User: My target is an excisionase-family DNA-binding protein from Sporomusaceae: MVLNPVYTPKELAELLKVSEQVIADELKSGRLVGFKVGRQWRISENSVNEYIKTNTYKLDQEDMDTD

The starting design is an 88-residue minibinder: SSNEEFEIALAPLLAAMAIIMPPYGSHVKDAVDDYQEDLAKAKTAKEVRKAQKILLDSLENLVENSGVPAKIKLKMIEKARKADKFVQ

Predicted complex (target, then binder):
Amino acid sequence: MVLNPVYTPKELAELLKVSEQVIADELKSGRLVGFKVGRQWRISENSVNEYIKTNTYKLDQEDMDTD
Amino acid sequence: SSNEEFEIALAPLLAAMAIIMPPYGSHVKDAVDDYQEDLAKAKTAKEVRKAQKILLDSLENLVENSGVPAKIKLKMIEKARKADKFVQ
Repeated sequence: MVLNPVYTPKELAELLKVSEQVIADELKSGRLVGFKVGRQWRISENSVNEYIKTNTYKLDQEDMDTD
Repeated sequence: SSNEEFEIALAPLLAAMAIIMPPYGSHVKDAVDDYQEDLAKAKTAKEVRKAQKILLDSLENLVENSGVPAKIKLKMIEKARKADKFVQ
């Protein structure tokens, strides 16, 4: 049986090399899908992978638009 | 129902999570710690009910996001539903 890894906002911020505030803002907006455990957010690895996929596509699009 | 009845009813789910989902132990501990803190501060039945629901929802969220096979997930959610009957 293989369990999905689950991250705290702090762990994910460290993984993606962004501030915790960026993670908080992305959760609040719904662009990053998380769930609550007690009073705190948790983010599954599946949600991280979907988030990266969406942002990678956006970055590629923005690079092509750059003159 | 008393808070003790809720905690007794919840024990099978906690045991199942400890056996089936050992890597999730720290997340379960965080949920239980928040619940105990909220319960210690609770002054009304409504506040106790809120603490109980948050704990139950937290454990269900962990099960739902864990990737356990569907049959196992269903049995664990069943245990959560039994405990929900004793929420104050």

How does it sit?

Advisor: Acidic residues on binder helix 2 meet target Arg39 and Arg42. Helix 3 lies against target Phe35 through Gly38, and two loops touch the target's N-terminal stretch. All structures and binding effects here are computed, with no experimental test.

User: Change Ile20 to Leu and Val68 to Ile, both against target Met1, and His27 to Leu, where histidine touches target Val6 and hydrogen-bonds Arg42. How does this design rank?

Advisor: About level in the predictions, so the start remains the parent, the design to build on. Leu20 only grazes target Met1, while Ile68 still rests against it. Leu27 contacts target Val6 and Arg42 without the hydrogen bond, which may be dispensable.

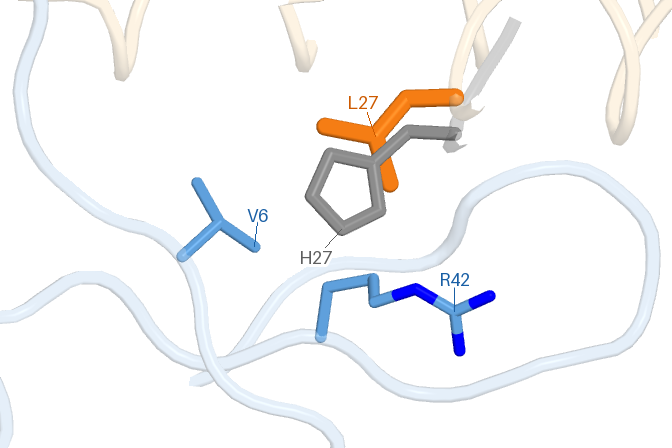
His27 to Leu, with the old side chain gray, the new one orange, and target Val6 and Arg42 blue. Throughout, dashed lines are the polar contacts of just the one model drawn; the description keeps to bonds found in a majority of the models.

User: Try His27 to Arg, Asp38 to Glu, Asn65 to Ile and Val68 to Glu. Asp38 salt-bridges target Arg39; Asn65 contacts target Asn4 and Phe35. Weaker or stronger?

Advisor: Much weaker, most likely, with no reliable placement. Arg27 might repel target Arg42, but no change is isolated.

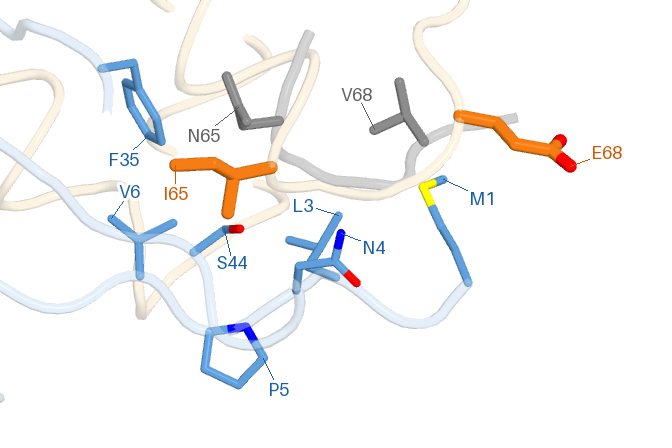
Val68 to Glu and Asn65 to Ile, overlaid on the parent's pose near target Met1, Asn4 and Phe35.

User: Pro23 touches target Leu3, and Ile54 target Gly38. Does binding survive Pro23 to Ser with Ile54 to Val?

Advisor: Yes, and it is predicted to improve, making this the parent. Val54 keeps its contact, while Ser23 hardly reaches target Leu3. The contacts don't explain the gain.

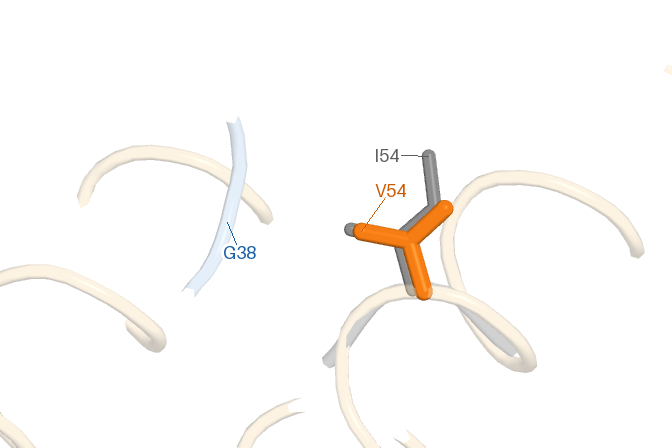
Ile54 to Val beside target Gly38.

User: Tyr24 lies against target Leu3 and Val6 and hydrogen-bonds Asn4's backbone. Glu37 pairs with target Arg39, and Pro69 touches target Met1. Where do Tyr24 to Phe, Glu37 to Leu and Pro69 to Met rank together?

Advisor: Far below the parent in predicted binding, with the pose uncertain. Losing the tyrosine hydroxyl and an acid plausibly removes polar anchors.

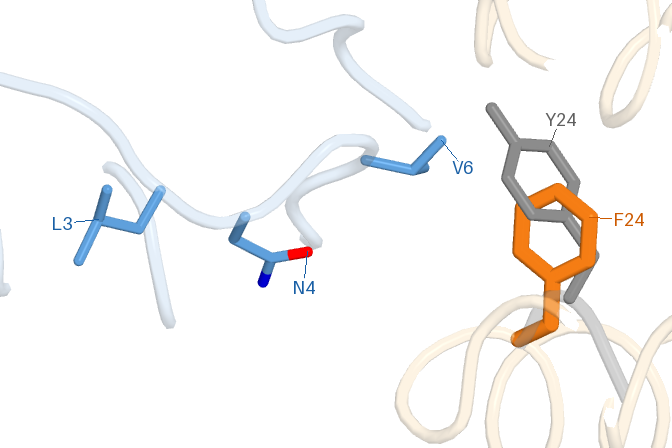
Tyr24 to Phe beside target Leu3, Asn4 and Val6.

User: Ser58 touches target Val37 and hydrogen-bonds Gly38's backbone; Ile72 grazes target Met1. Do Tyr24 to His, Ser58 to Ala and Ile72 to Gln weaken or strengthen binding?

Advisor: They are expected to weaken it greatly. No clear pose emerges, perhaps because two hydroxyls that could bond to the target's backbone disappear.

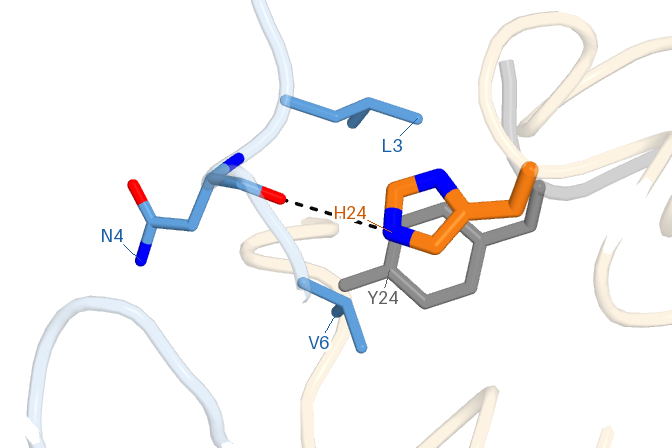
Tyr24 to His beside target Leu3, Asn4 and Val6.

User: Does binding withstand Ala31 to Gly, Ala40 to Gly and Leu55 to Val? Ala31 brushes target Val37; the others make no consistent contact.

Advisor: Yes, predicted binding improves, and this becomes the parent. Gly31 brushes target Val37 and Gly38, while the others still lack steady contact. Smaller side chains may let the helices settle differently.

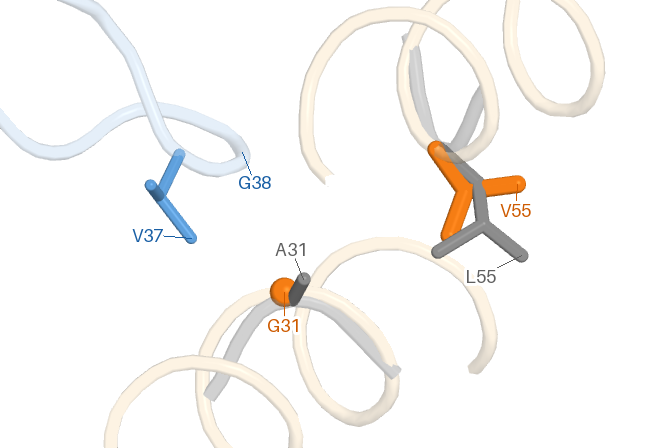
Ala31 to Gly and Leu55 to Val, with target Val37 and Gly38.

User: Ile20 now grazes target Met1 and Leu3, and Met21 rests on that leucine. How about Ile20 to Ala, Met21 to Pro, His27 to Ile and Ser58 to Tyr?

Advisor: The prediction falls far below the parent, without a dependable pose. Tyrosine may be too bulky against the target's backbone.

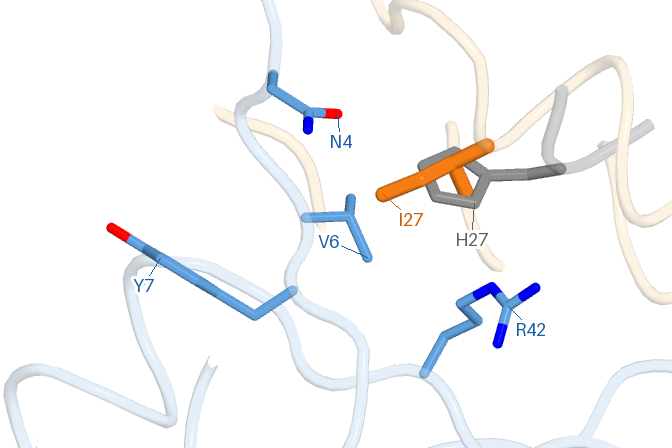
His27 to Ile beside target Val6 and Arg42.

User: Ser66 bonds backbone to backbone with target Asn4. Take Ile20 to Met, Gly31 to Ala, Ser58 to Ala and Ser66 to Asp: weaker or stronger?

Advisor: Far weaker is the prediction, and placement is unclear. Losing Ser58's hydroxyl or adding charge at 66 could contribute.

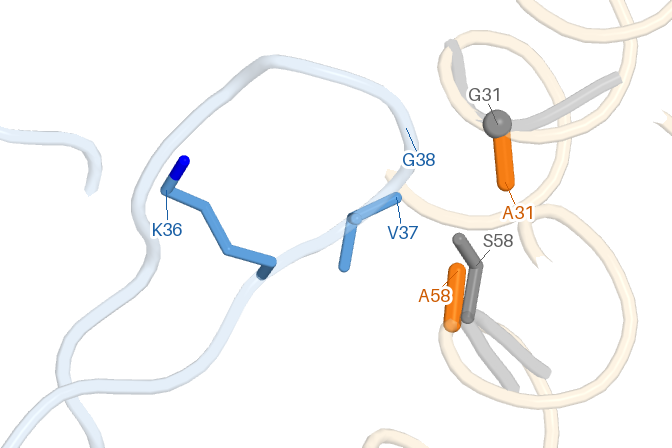
Ser58 to Ala and Gly31 to Ala, overlaid on the parent's pose near target Val37 and Gly38.

User: Asp30 salt-bridges target Arg42, while Asp34 holds target Arg39 by side chain and backbone and hydrogen-bonds Gln40. Does binding survive Asp30 to Glu, Asp34 to Asn, Glu37 to Gln and Ser66 to Arg?

Advisor: No, modeled binding weakens sharply, leaving no trustworthy pose. Neutralizing two partners of target Arg39 is a likely cause.

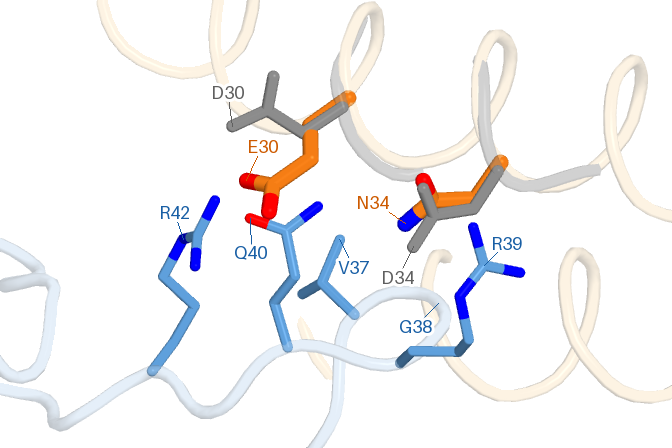
Asp34 to Asn and Asp30 to Glu, overlaid on the parent's pose near target Arg39, Gln40 and Arg42.

User: How do Asp38 to Asn, Ser58 to Thr and Asn65 to Gln rank together? The originals meet target Arg39, Gly38 and Phe35, respectively.

Advisor: Far below the parent, as predicted. Thr58 and Gln65 keep their contacts, and Gln65 adds a hydrogen bond to target Ser44. But Asn38 loses the salt bridge, and Asp34 loses hydrogen bonds to target Arg39 and Gln40, suggesting the acidic cluster matters more than the added bond.

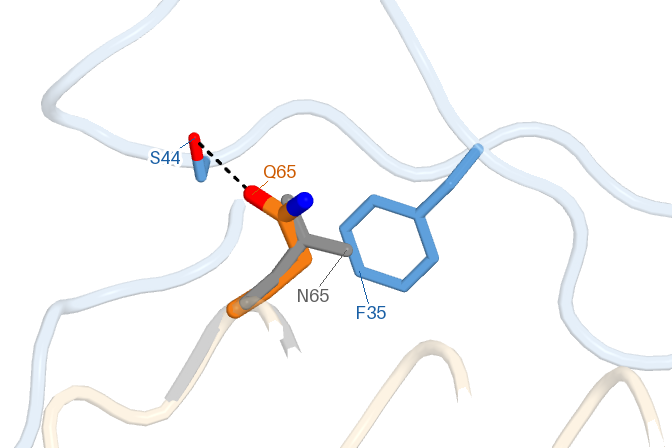
Asn65 to Gln beside target Phe35 and Ser44.

User: Is binding weaker or stronger with Asp38 to Glu, at target Arg39, and Ser66 to Leu, at target Asn4?

Advisor: Much weaker in the model, with no settled pose. Charge is preserved, so extra reach or bulk may be responsible.

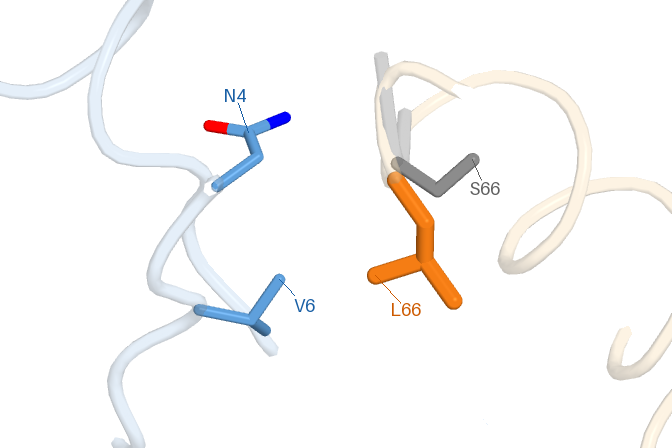
Ser66 to Leu beside target Asn4 and Val6.

User: Does binding hold with Ala15 to Lys, Val68 to Ala, Lys73 to Arg and Leu74 to Asn? Only Val68 steadily touches the target, at Met1.

Advisor: Yes, and the prediction improves, so this is the new parent. Ala68 skims target Met1 and Leu3, while binder Ile72 now settles against that methionine, possibly using the freed space.

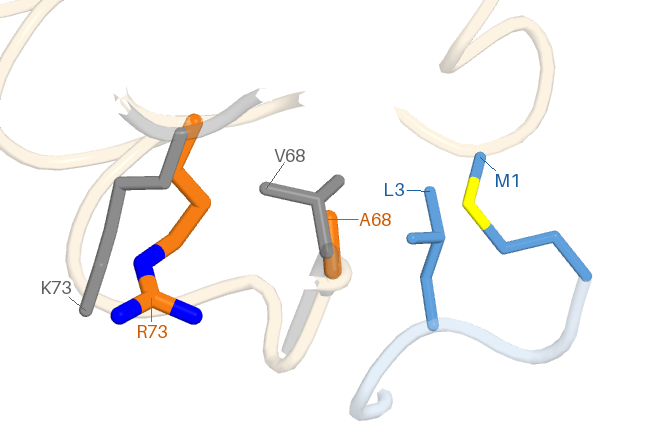
Val68 to Ala and Lys73 to Arg, with target Met1 and Leu3.

User: Asn61 touches target Phe35 and hydrogen-bonds Lys36's backbone. Where does a design with Asn61 to Gln, Asn65 to Ala and Pro69 to Ile stand?

Advisor: Far below the parent in computed binding. Gln61 and Ala65 still touch target Phe35, but their hydrogen bonds vanish and Ile69 leaves target Met1. New contacts with target Gln40, Leu3 and Met1 elsewhere apparently cannot compensate.

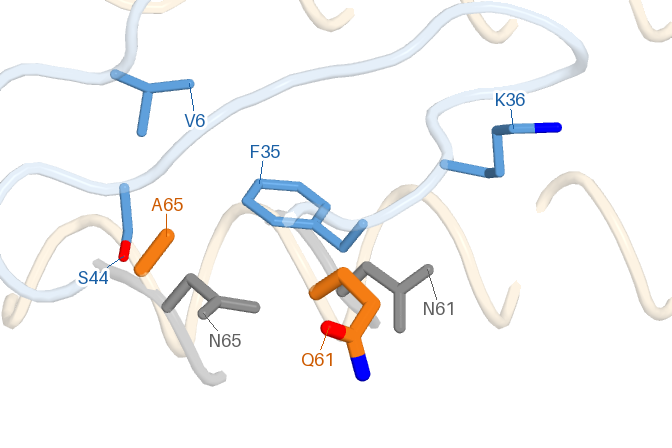
Asn65 to Ala and Asn61 to Gln beside target Phe35 and Lys36.

User: Take Tyr24 to Lys, at target Leu3 and Val6, with Glu37 to Ser, at target Arg39. Weaker or stronger?

Advisor: Expect much weaker binding; the pose is unresolved. Lysine probably replaces an aromatic ring poorly, and serine cannot form a salt bridge.

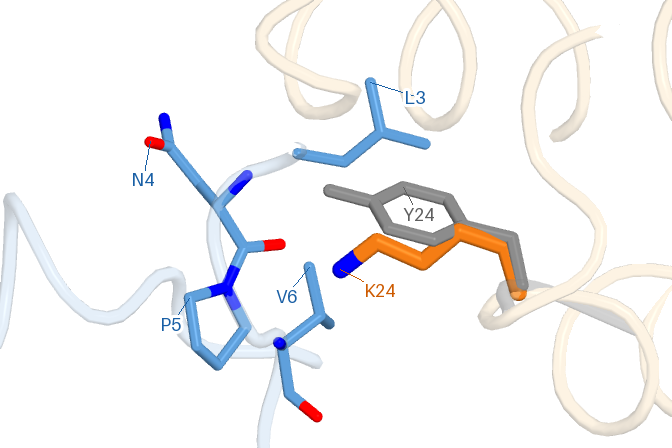
Tyr24 to Lys, overlaid on the parent's pose near target Leu3, Asn4 and Val6.

User: Gly67 lightly touches target Val2 and Asn4. Does binding survive Tyr24 to Arg, Asn65 to His and Gly67 to Leu?

Advisor: No, it drops steeply in the prediction, without a credible pose. Tyrosine's loss is again a suspect, though replacing glycine could also strain the loop.

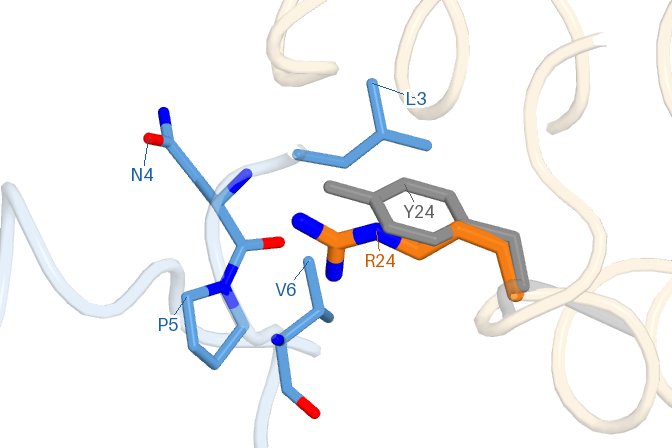
Tyr24 to Arg, overlaid on the parent's pose near target Leu3, Asn4 and Val6.

User: How does Asp30 to Glu with Asp34 to Pro rank, changing partners of target Arg42 and Arg39?

Advisor: Far below the parent by prediction, with placement uncertain. Proline removes a well-connected acid and may distort helix 2.

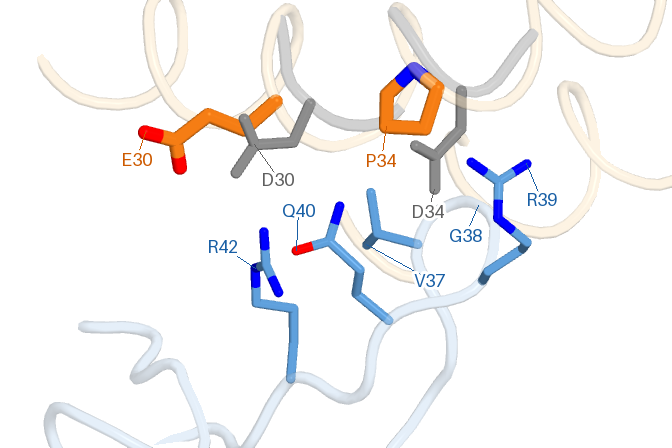
Asp34 to Pro and Asp30 to Glu, overlaid on the parent's pose near target Arg39 and Arg42.

User: Leu62 rests against target Phe35 and Val37. Weaker or stronger with Asp38 to Asn, Ser58 to Lys, Leu62 to Phe and Ser66 to His?

Advisor: Far weaker, the model suggests, with no convincing pose. Larger side chains may crowd the target's strand, and another acid is lost.

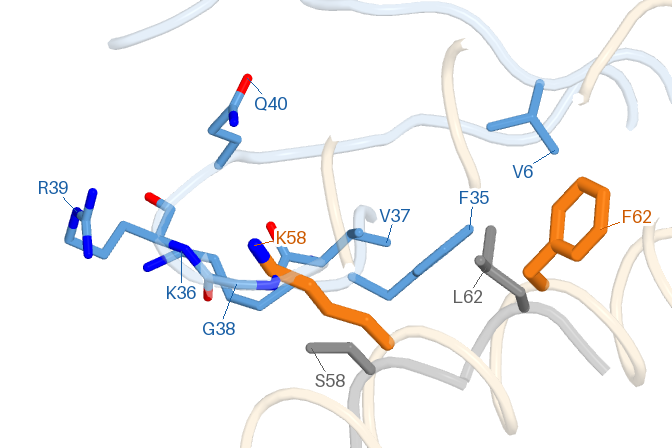
Ser58 to Lys and Leu62 to Phe, overlaid on the parent's pose near target Phe35, Val37 and Gly38.

User: Does binding stay intact with Met21 to Leu, Asp30 to Asn, Asp34 to Ala and Asn65 to His? These meet target Leu3, Arg42, Arg39 and Phe35, respectively.

Advisor: No, predicted binding weakens greatly. Leu21 and His65 keep their contacts, but Asn30 only hydrogen-bonds target Arg42, and Ala34 merely grazes target Gly38. Binder Glu37 loses its salt bridge, and Ile72 its contact with target Met1. Lost charge pairing probably dominates.

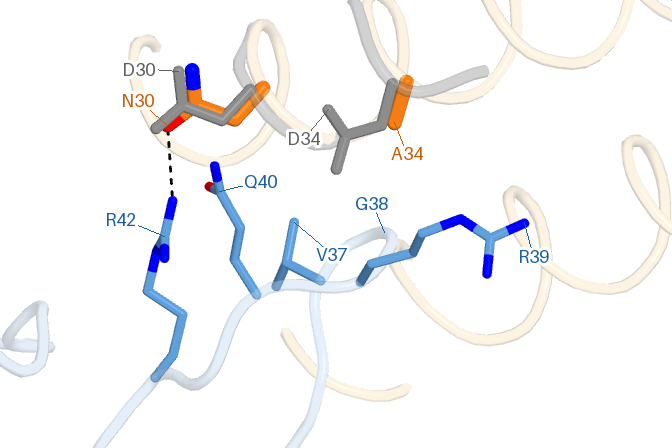
Asp34 to Ala and Asp30 to Asn beside target Gly38, Arg39 and Arg42.

User: Which design is best overall?

Advisor: The one combining Ala15 to Lys, Pro23 to Ser, Ala31 to Gly, Ala40 to Gly, Ile54 to Val, Leu55 to Val, Val68 to Ala, Lys73 to Arg and Leu74 to Asn. It has a confidently modeled interface and is predicted to bind far better than the start: SSNEEFEIALAPLLKAMAIIMPSYGSHVKDGVDDYQEDLGKAKTAKEVRKAQKVVLDSLENLVENSGAPAKIRNKMIEKARKADKFVQ

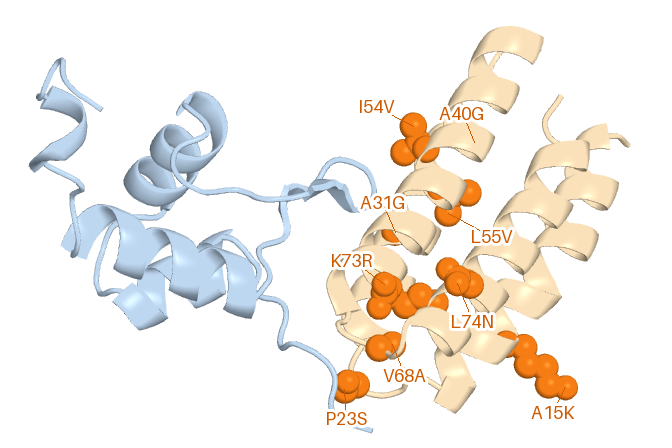
The final complex, with the target pale blue, the binder pale orange, and side chains differing from the start as orange spheres.

User: What does this target want from a binder?

Advisor: The predictions favor an acidic helix face, with Asp30 at target Arg42, and Asp34, Glu37 and Asp38 around target Arg39. They favor Tyr24, which combines ring packing with a bond to the target's backbone, and compact polar residues at Ser58, Asn61, Asn65 and Ser66. Nonpolar side chains complete the fit: Leu62 on target Phe35 and Val37, Met21 on target Leu3, and Pro69 and Ile72 on target Met1.

Predicted gains accompany smaller residues at lightly engaged positions such as 23, 31, 54 and 68. The predictions disfavor neutralizing or lengthening the acids, replacing Tyr24 or Ser58, and enlarging Ser66. Because the changes come in groups, each position's share remains an inference.